Engineer: How does a nanobody grip a site where greasy side chains lie among charged groups and loop backbone that water already satisfies? The target is PTS glucose transporter subunit IIA from Bacillota.

Its sequence is: MKKIKIYAPVDGVVRKLSYGKDAIFSKKILGDGCVIIPTDDKIYAPVTGKIGAMVDTGHAVGFISEDGVEVLVHIGMDTVNYEKDYFYLEKKVGDYVQAGDVIGHFDLKTLIYDERNVKTPVVIPTKKDKIKINLLKEGPIDLETEIMEIVF

The starting nanobody, numbered sequentially along the chain, is: QVQLQESGGGLVQAGGSLRLSCAKSGRDASRYDSGWFRQAPGKEREFVAAIFLKLGIINYADSVKGRFTILRDKGMNTAYLQMNSLEPEDTAVYYCAAFNFDFYSTSTEFFWGQGTQVTVSS

The predicted pose of the binder on its target:
């Protein structure tokens, strides 16, 4: 039995995925996970591995752990309508990262001032039949916090 | 707007295979992610599979993992659902869906096809 730990990719308050109240997560179209309400503006790697995907605006980053677990971090909701640059990434697809490495930052204060939804889903696409995702805590978390574990 | 046309449904014996196709057309059709949902009589529409183009992410419902494969052509305007090892429980109307994402939100608009019937006999 193998366990993989997922660390908080942003400082904030972690909640069950259902807290986001969006249709996409309730149907698990991108997998199970959690949602974080960020309290700070830095983005950290949630696992040791590689950056596997990144959207042009920088608000969504996919990580692939050394064990092949995919973790998607999506900062904010309703992001298709963004008219400004809010996200500033220091890494690119293919870069190796260790859990807790800073991969960039985002302009949390301006997002809040512009009344954008900052809830941050962290989800694991469920490609394998035997993985189980356990949320390890709810409440305040930082880059050192293990927020989920994946059991094979 | 995106317009979707499914094809490839039909009657098949248990253990058999079918391939569904979904052609997307309309302005900016290539920007939309693709997915498949299904609805059996008396049940709610349920997720089957999705492919998210910009992220390269593929996800499947647990009930179809290992049996179904979502694919796309290089033009990105046609998605396929290869369904193998079909069971009577797979009987449903299958719907193609397109998603308007750079990433999803609570107000994400889905575009749906008309559906294609898949019937799996014992």
């Amino acid at each position: 039995m193998k366990k993989i730990k997922i660390y908080a990719p942003v400082d904030g308050v972690v909640r069950k995925l259902s807290y986001g109240k969006d249709a996409i997560f309730s149907k698990k179209i991108l997998g199970d996970g959690c949602v974080i309400i960020p309290t700070d503006d830095k983005i950290y790697a949630p696992v040791t591995g590689k950056i596997g995907a990144m959207v042009d605006t920088g608000h969504a980053v996919g990580f692939i752990s050394e064990d092949g677990v995919e973790v998607l971090v999506h900062i904010g909701m309703d992001t298709v309508n963004y008219e400004k640059d809010y996200f500033y990434l220091e890494k690119k697809v293919g870069d190796y990262v260790q859990a807790g490495d800073v991969i960039g930052h985002f302009d949390l204060k301006t997002l809040i001032y512009d009344e954008r939804n900052v809830k941050t889903p962290v989800v694991i696409p469920t490609k394998k039949d035997k993985i189980k995702i356990n949320l390890l805590k709810e409440g305040p978390i930082d880059l050192e916090t293990e927020i989920m574990e994946i059991v094979f | 707007q995106v317009q979707l046309q499914e094809s490839g449904g039909g009657l098949v014996q248990a253990g058999g295979s079918l391939r569904l196709s979904c052609a997307k057309s309309g302005r900016d059709a290539s920007r939309y992610d693709s997915g498949w949902f299904r609805q059996a009589p008396g049940k709610e529409r349920e997720f089957v599979a999705a492919i998210f183009l910009k992220l390269g992410i593929i996800n499947y419902a647990d009930s179809v993992k290992g049996r179904f494969t979502i694919l796309r052509d290089k033009g990105m305007n046609t998605a396929y659902l290869q369904m193998n090892s079909l069971e009577p429980e797979d009987t449903a109307v299958y719907y193609c869906a397109a998603f308007n994402f750079d990433f999803y939100s609570t107000s994400t608009e889905f575009f749906w096809g008309q559906g294609t019937q898949v019937t799996v006999s014992s």

Analyst: Every structure and binding outcome here is a computational prediction, not an assay result.

Engineer: Does mutating serine 105 to isoleucine, in the binding loop CDR3, reduce the binder's hold?

Analyst: No, the predicted hold is about the same. Neither version docks reliably, so contacts offer no explanation. The start remains our working design.

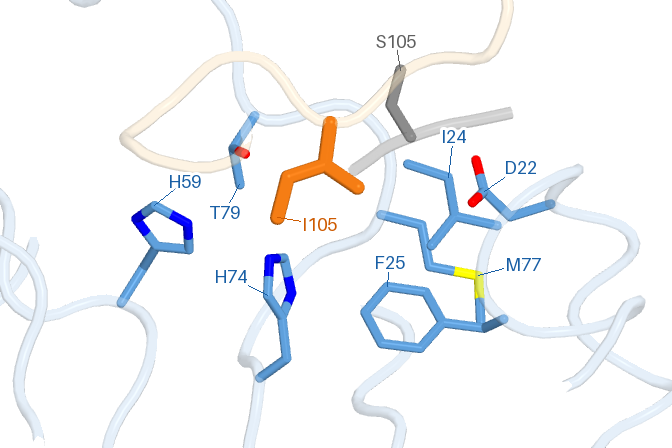
Serine 105 to isoleucine near target Ile24 and Phe25, with the old side chain gray, the new orange and target residues blue. Each close-up shows one of several predicted models, with close polar atoms joined by dashes; the text counts only contacts that most of the models share.

Engineer: Is the binder stronger with asparagine 59 to leucine in CDR2 and tyrosine 104 to arginine in CDR3?

Analyst: No, it is predicted to be weaker. With two mutations and no dependable pose, the cause stays open.

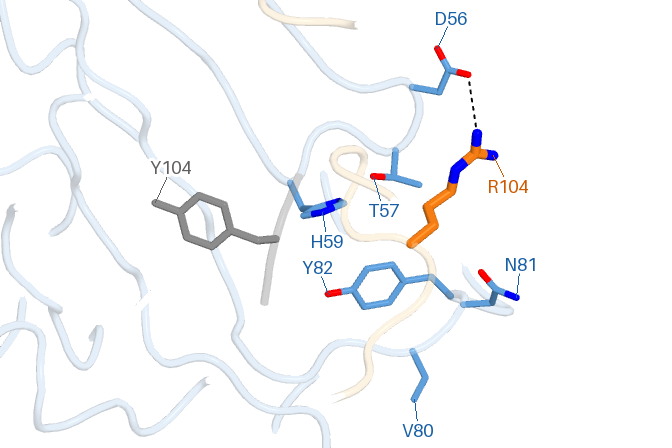
Tyrosine 104 to arginine near target Val80 and Tyr82, with the old binder overlaid on the new pose.

Engineer: Could phenylalanine 52 to arginine in CDR2, with threonine 106 to valine in CDR3, weaken the interaction?

Analyst: Yes, the pair is expected to weaken it. The binder's placement is too uncertain to say why.

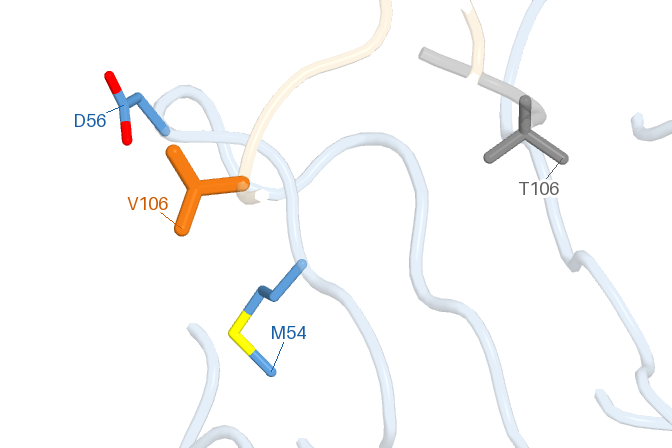
Threonine 106 to valine near target Met54 and Asp56, with the old binder overlaid on the new pose.

Engineer: Can I order aspartate 102 to tyrosine with serine 105 to aspartate without losing binding?

Analyst: Yes, predicted binding holds steady. Moving the negative charge along CDR3 and adding a ring leaves the docking unresolved, so neither mutation is kept.

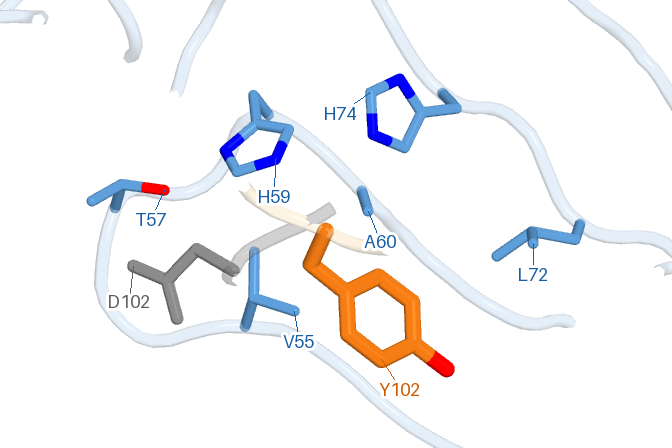
Aspartate 102 to tyrosine near target His59 and His74.

Engineer: Is alanine 50 to glycine, in CDR2, enhancing, neutral or detrimental?

Analyst: Neutral, by prediction. Removing the methyl group brings no settled pose, and the working design is still the start.

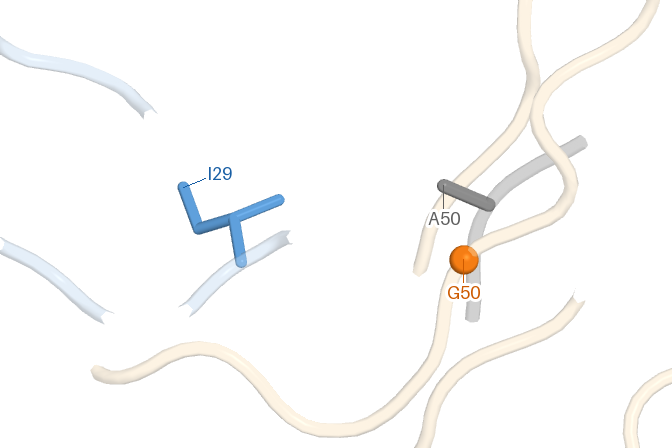
Alanine 50 to glycine near target Ile29.

Engineer: Does phenylalanine 52 to arginine alone reduce the hold?

Analyst: Yes, the computed hold is reduced. Arginine may therefore explain the earlier paired loss, though no trustworthy contacts show how.

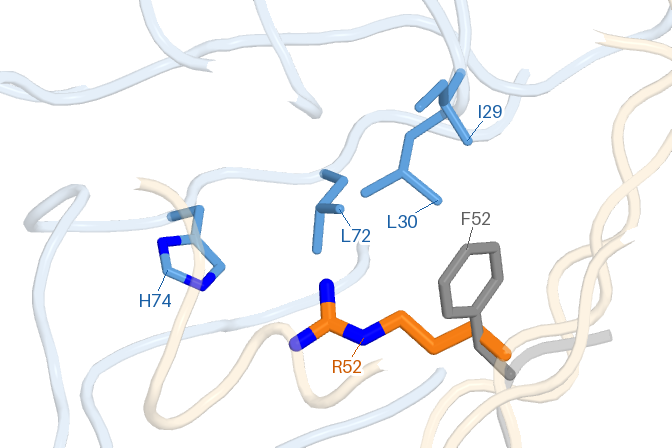
Phenylalanine 52 to arginine near target Ile29, Leu30 and Leu72.

Engineer: Is the binder stronger with phenylalanine 52 to lysine and isoleucine 58 to threonine, both in CDR2?

Analyst: Yes, it is predicted to be stronger, and a credible pose emerges. Lys52 rests against target Leu30, presumably through its hydrocarbon stem, while Thr58 grazes target Pro125, Thr126 and Lys127. Neither earns separate credit, and the arginine result argues against positive charge alone as the reason. Both enter the working design.

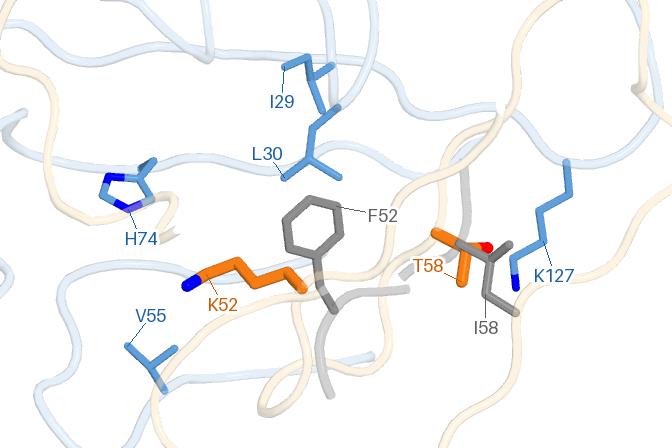
Phenylalanine 52 to lysine and isoleucine 58 to threonine, with target Leu30 and Lys127.

Engineer: Could leucine 55 to methionine, in CDR2, weaken the interaction?

Analyst: Unlikely; the modelled interaction strengthens. Methionine keeps leucine's contacts with target Ala53, Met54 and Val55 and also reaches Ala60, Val61 and Leu72. Its longer, unbranched chain probably fits these hydrophobic strands better. Binder Ile57 also meets target Ala53, and binder Asp102 gains a hydrogen bond to target Thr79. Met55 stays.

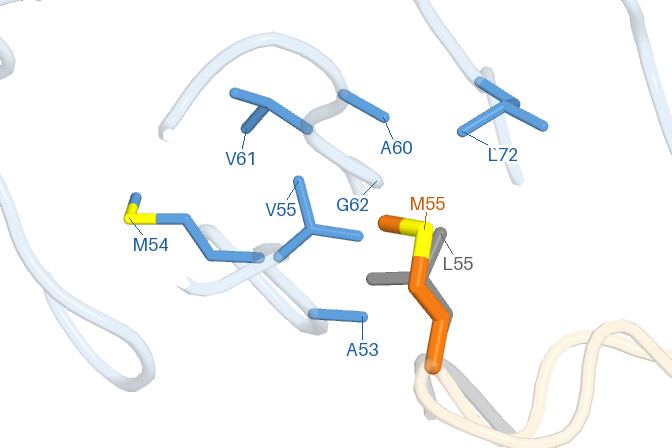
Leucine 55 to methionine among target Ala53, Val55, Val61 and Leu72.

Engineer: Can I order threonine 108 to valine, in CDR3, without losing binding?

Analyst: Yes, binding is expected to hold steady. Threonine has no lasting contact and valine only brushes target Ala23, while binder Asp102 loses its new bond to target Thr79. The working design keeps threonine.

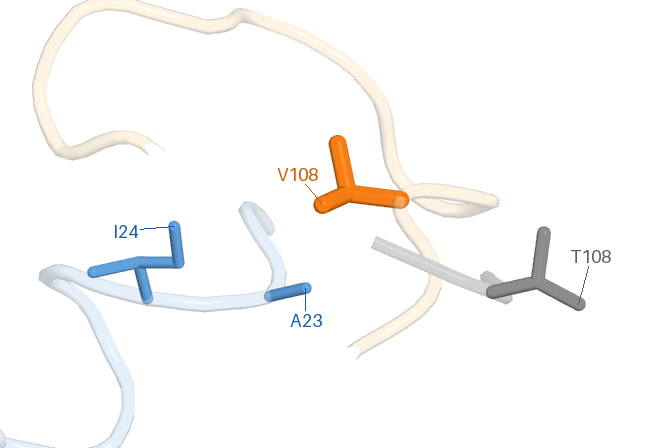
Threonine 108 to valine near target Ala23 and Ile24, with the old binder overlaid on the new pose.

Engineer: How would you classify phenylalanine 101 to tyrosine, in CDR3?

Analyst: Strongly detrimental to predicted affinity. Phenylalanine lies against target Ile24, Phe25, Ile29 and Leu30, whereas tyrosine keeps only the first two. Its hydroxyl may be hard to accommodate in this greasy patch. Binder Asp102 also loses its backbone hydrogen bond with target Val80, and a new bond from binder Arg31 to that residue's backbone apparently cannot compensate.

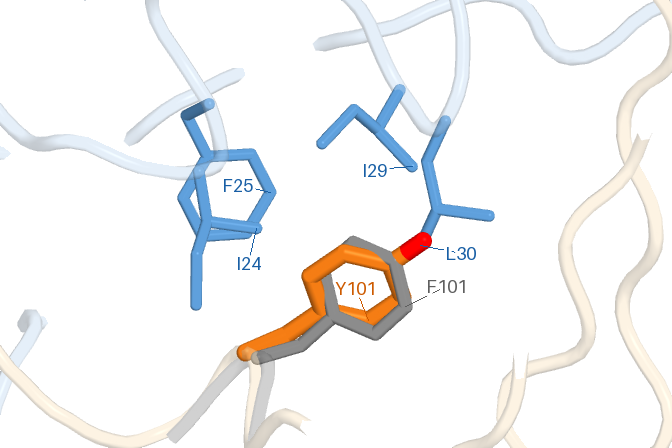
Phenylalanine 101 to tyrosine beside target Ile24, Phe25, Ile29 and Leu30.

Engineer: Do methionine 55 to tyrosine and threonine 58 to tyrosine, in CDR2, reduce the hold?

Analyst: Yes, the predicted hold falls sharply, and the binder no longer docks convincingly. Met55 nestles against the target's strands, while Thr58 only skims the surface. A rigid ring may not fit where methionine does, but this round cannot separate the mutations.

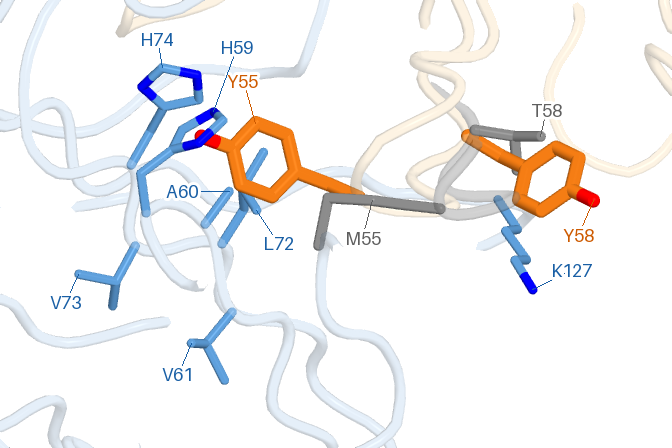
Methionine 55 to tyrosine and threonine 58 to tyrosine, overlaid on the earlier pose near target Leu72 and Lys127.

Engineer: Is the binder stronger with phenylalanine 99 to tryptophan and phenylalanine 101 to valine, in CDR3?

Analyst: Yes, stronger in the prediction, so both are kept. Trp99 retains contact with target Ile24 and Ile29, while Val101 has no stable partner. Binder Arg31, Phe103 and Tyr104 gain packing against target Tyr82, Asp78 and Ile24, respectively. However, binder Ile57 leaves target Ala53, and binder Asp102 loses hydrogen bonds to target His59 and His74. The loop may resettle favorably, but these mixed changes do not clearly explain the gain.

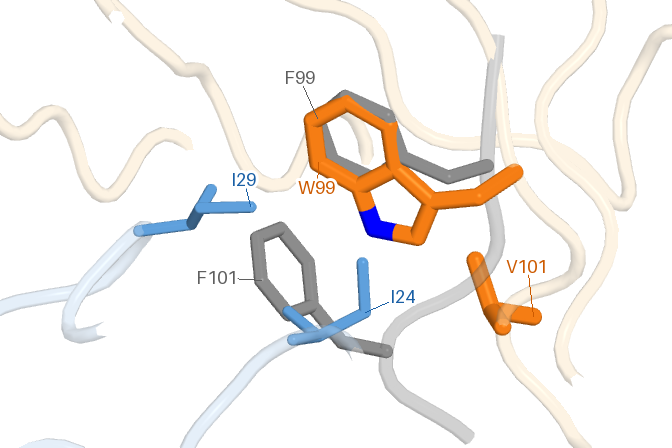
Phenylalanine 99 to tryptophan and phenylalanine 101 to valine near target Ile24 and Ile29, with the old binder overlaid on the new pose.

Engineer: Could serine 105 to asparagine, in CDR3, weaken the interaction?

Analyst: Yes, it is predicted to. Either residue makes a backbone hydrogen bond with target Ala23, but binder Arg31 loses contact with target Tyr82. The larger side chain might shift the loops, so serine stays.

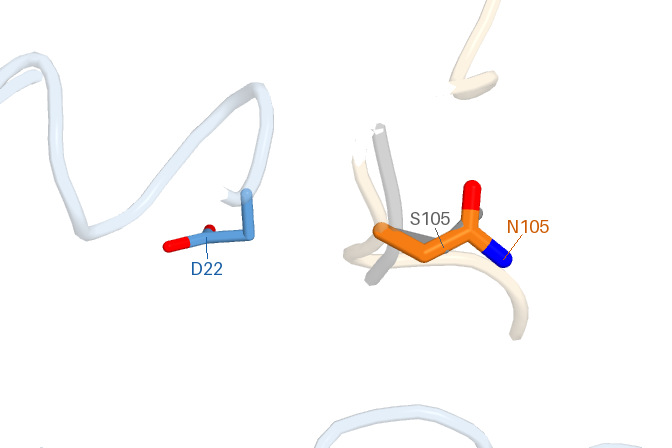
Serine 105 to asparagine near target Asp22.

Engineer: Can I order threonine 108 to lysine, in CDR3, without losing binding?

Analyst: Yes, predicted binding improves. Threonine now only grazes target Ala23 and Ile24, whereas lysine lies against target Asp78. Reach and opposite charge plausibly supply what valine lacks, though a salt bridge is not established. Binder Val101 gains target Ile24 and Phe25 as binder Tyr104 releases them. Binder Ile57 regains target Ala53, and binder Phe103 leaves target Asp78. Lys108 joins the working design.

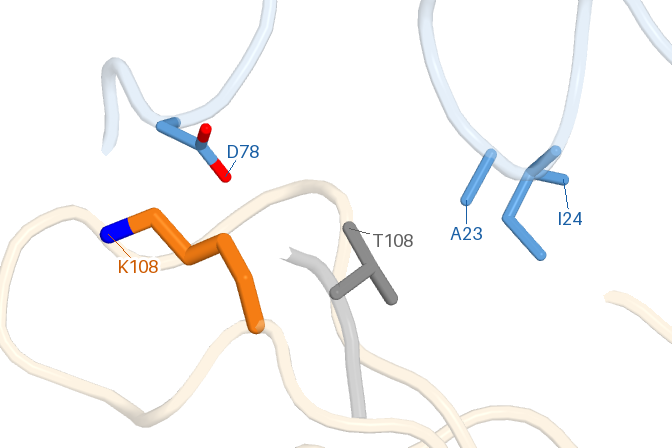
Threonine 108 to lysine with target Ala23, Ile24 and Asp78.

Engineer: How would you classify asparagine 59 to serine in CDR2 with phenylalanine 110 to tyrosine in CDR3?

Analyst: Strongly detrimental, as computed. Asn59 hydrogen-bonds to the backbone of target Lys28, Ile29 and Thr126. Serine keeps only the Ile29 bond and packs less, probably being too short to bridge both loops. Tyr110 keeps target Ile24 but loses Ala23. Binder Asp62 also leaves target Lys130, and binder Lys65 loses its bond to target Thr126. Either mutation could contribute.

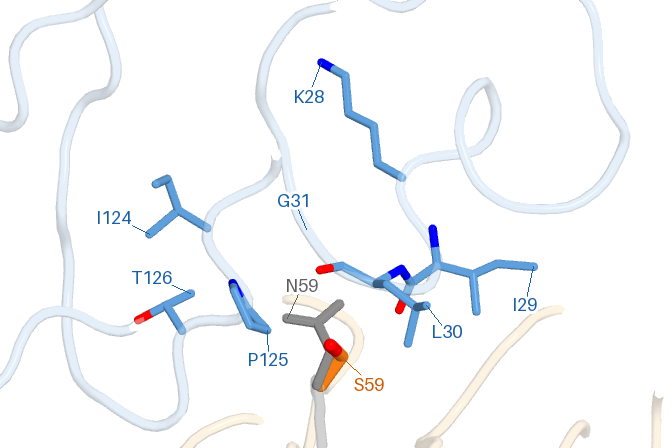
Asparagine 59 to serine among target Lys28, Ile29 and Thr126.

Engineer: Does tyrosine 104 to threonine, in CDR3, reduce the hold?

Analyst: Yes, the modelled hold is reduced. The backbone bond with target Val80 survives, but packing against target Arg116 disappears, and binder Lys108 leaves target Asp78. Threonine probably lacks the ring's reach and broad face.

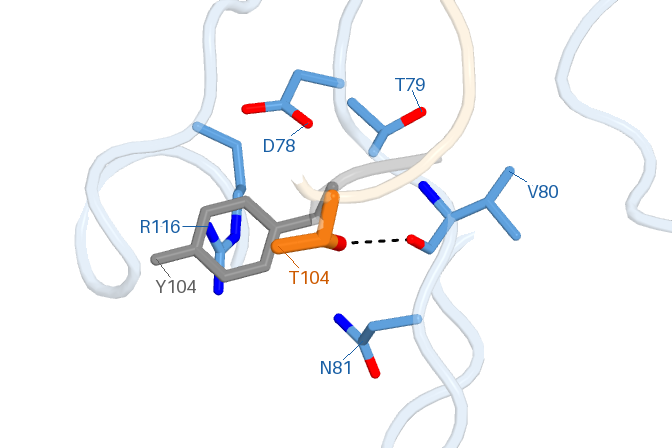
Tyrosine 104 to threonine near target Asp78, Val80 and Arg116.

Engineer: Which design is best overall?

Analyst: The one carrying Lys52, Met55, Thr58, Trp99, Val101 and Lys108. It is predicted to bind far better than the start, with a confidently modelled interface.

Its sequence is: QVQLQESGGGLVQAGGSLRLSCAKSGRDASRYDSGWFRQAPGKEREFVAAIKLKMGITNYADSVKGRFTILRDKGMNTAYLQMNSLEPEDTAVYYCAAWNVDFYSTSKEFFWGQGTQVTVSS

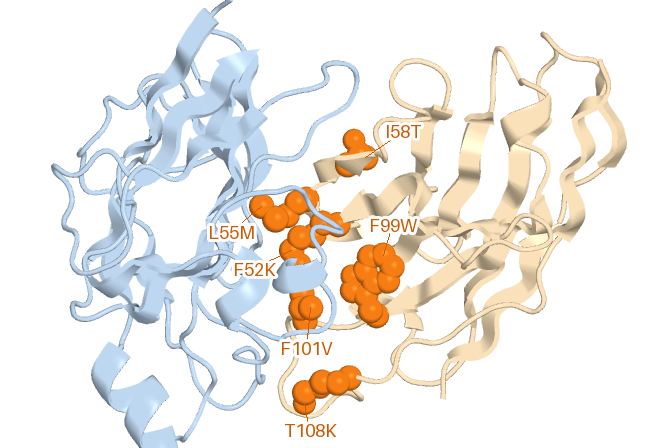
The final complex, with the target pale blue, the binder pale orange and side chains that differ from the start as orange spheres.

Engineer: What does this target want from a binder?

Analyst: The predictions favor well-fitted hydrophobic cover. Flexible Met55 and aliphatic Ile57 cover the target strands around Ala53 and Leu72. Binder Trp99, Val101 and Phe110 gather around target Ile24, framework Phe37 and Phe47 meet target Ile29, and binder Lys52 lies against target Leu30.

They also favor polar anchors. Binder Asn59 bridges two target loops, and the CDR3 backbone pairs with target Asp78 through Val80. In the final model, binder Asp102 again bonds to target His59 and His74. A long, positive side chain at 108 suits target Asp78, and an aromatic one at 104 suits target Arg116.

They disfavor arginine at binder position 52, tyrosine at 101, threonine at 104 and asparagine at 105. Tyrosines at 55 and 58, and serine 59 with tyrosine 110, are also best avoided, though that evidence applies only to the pairs.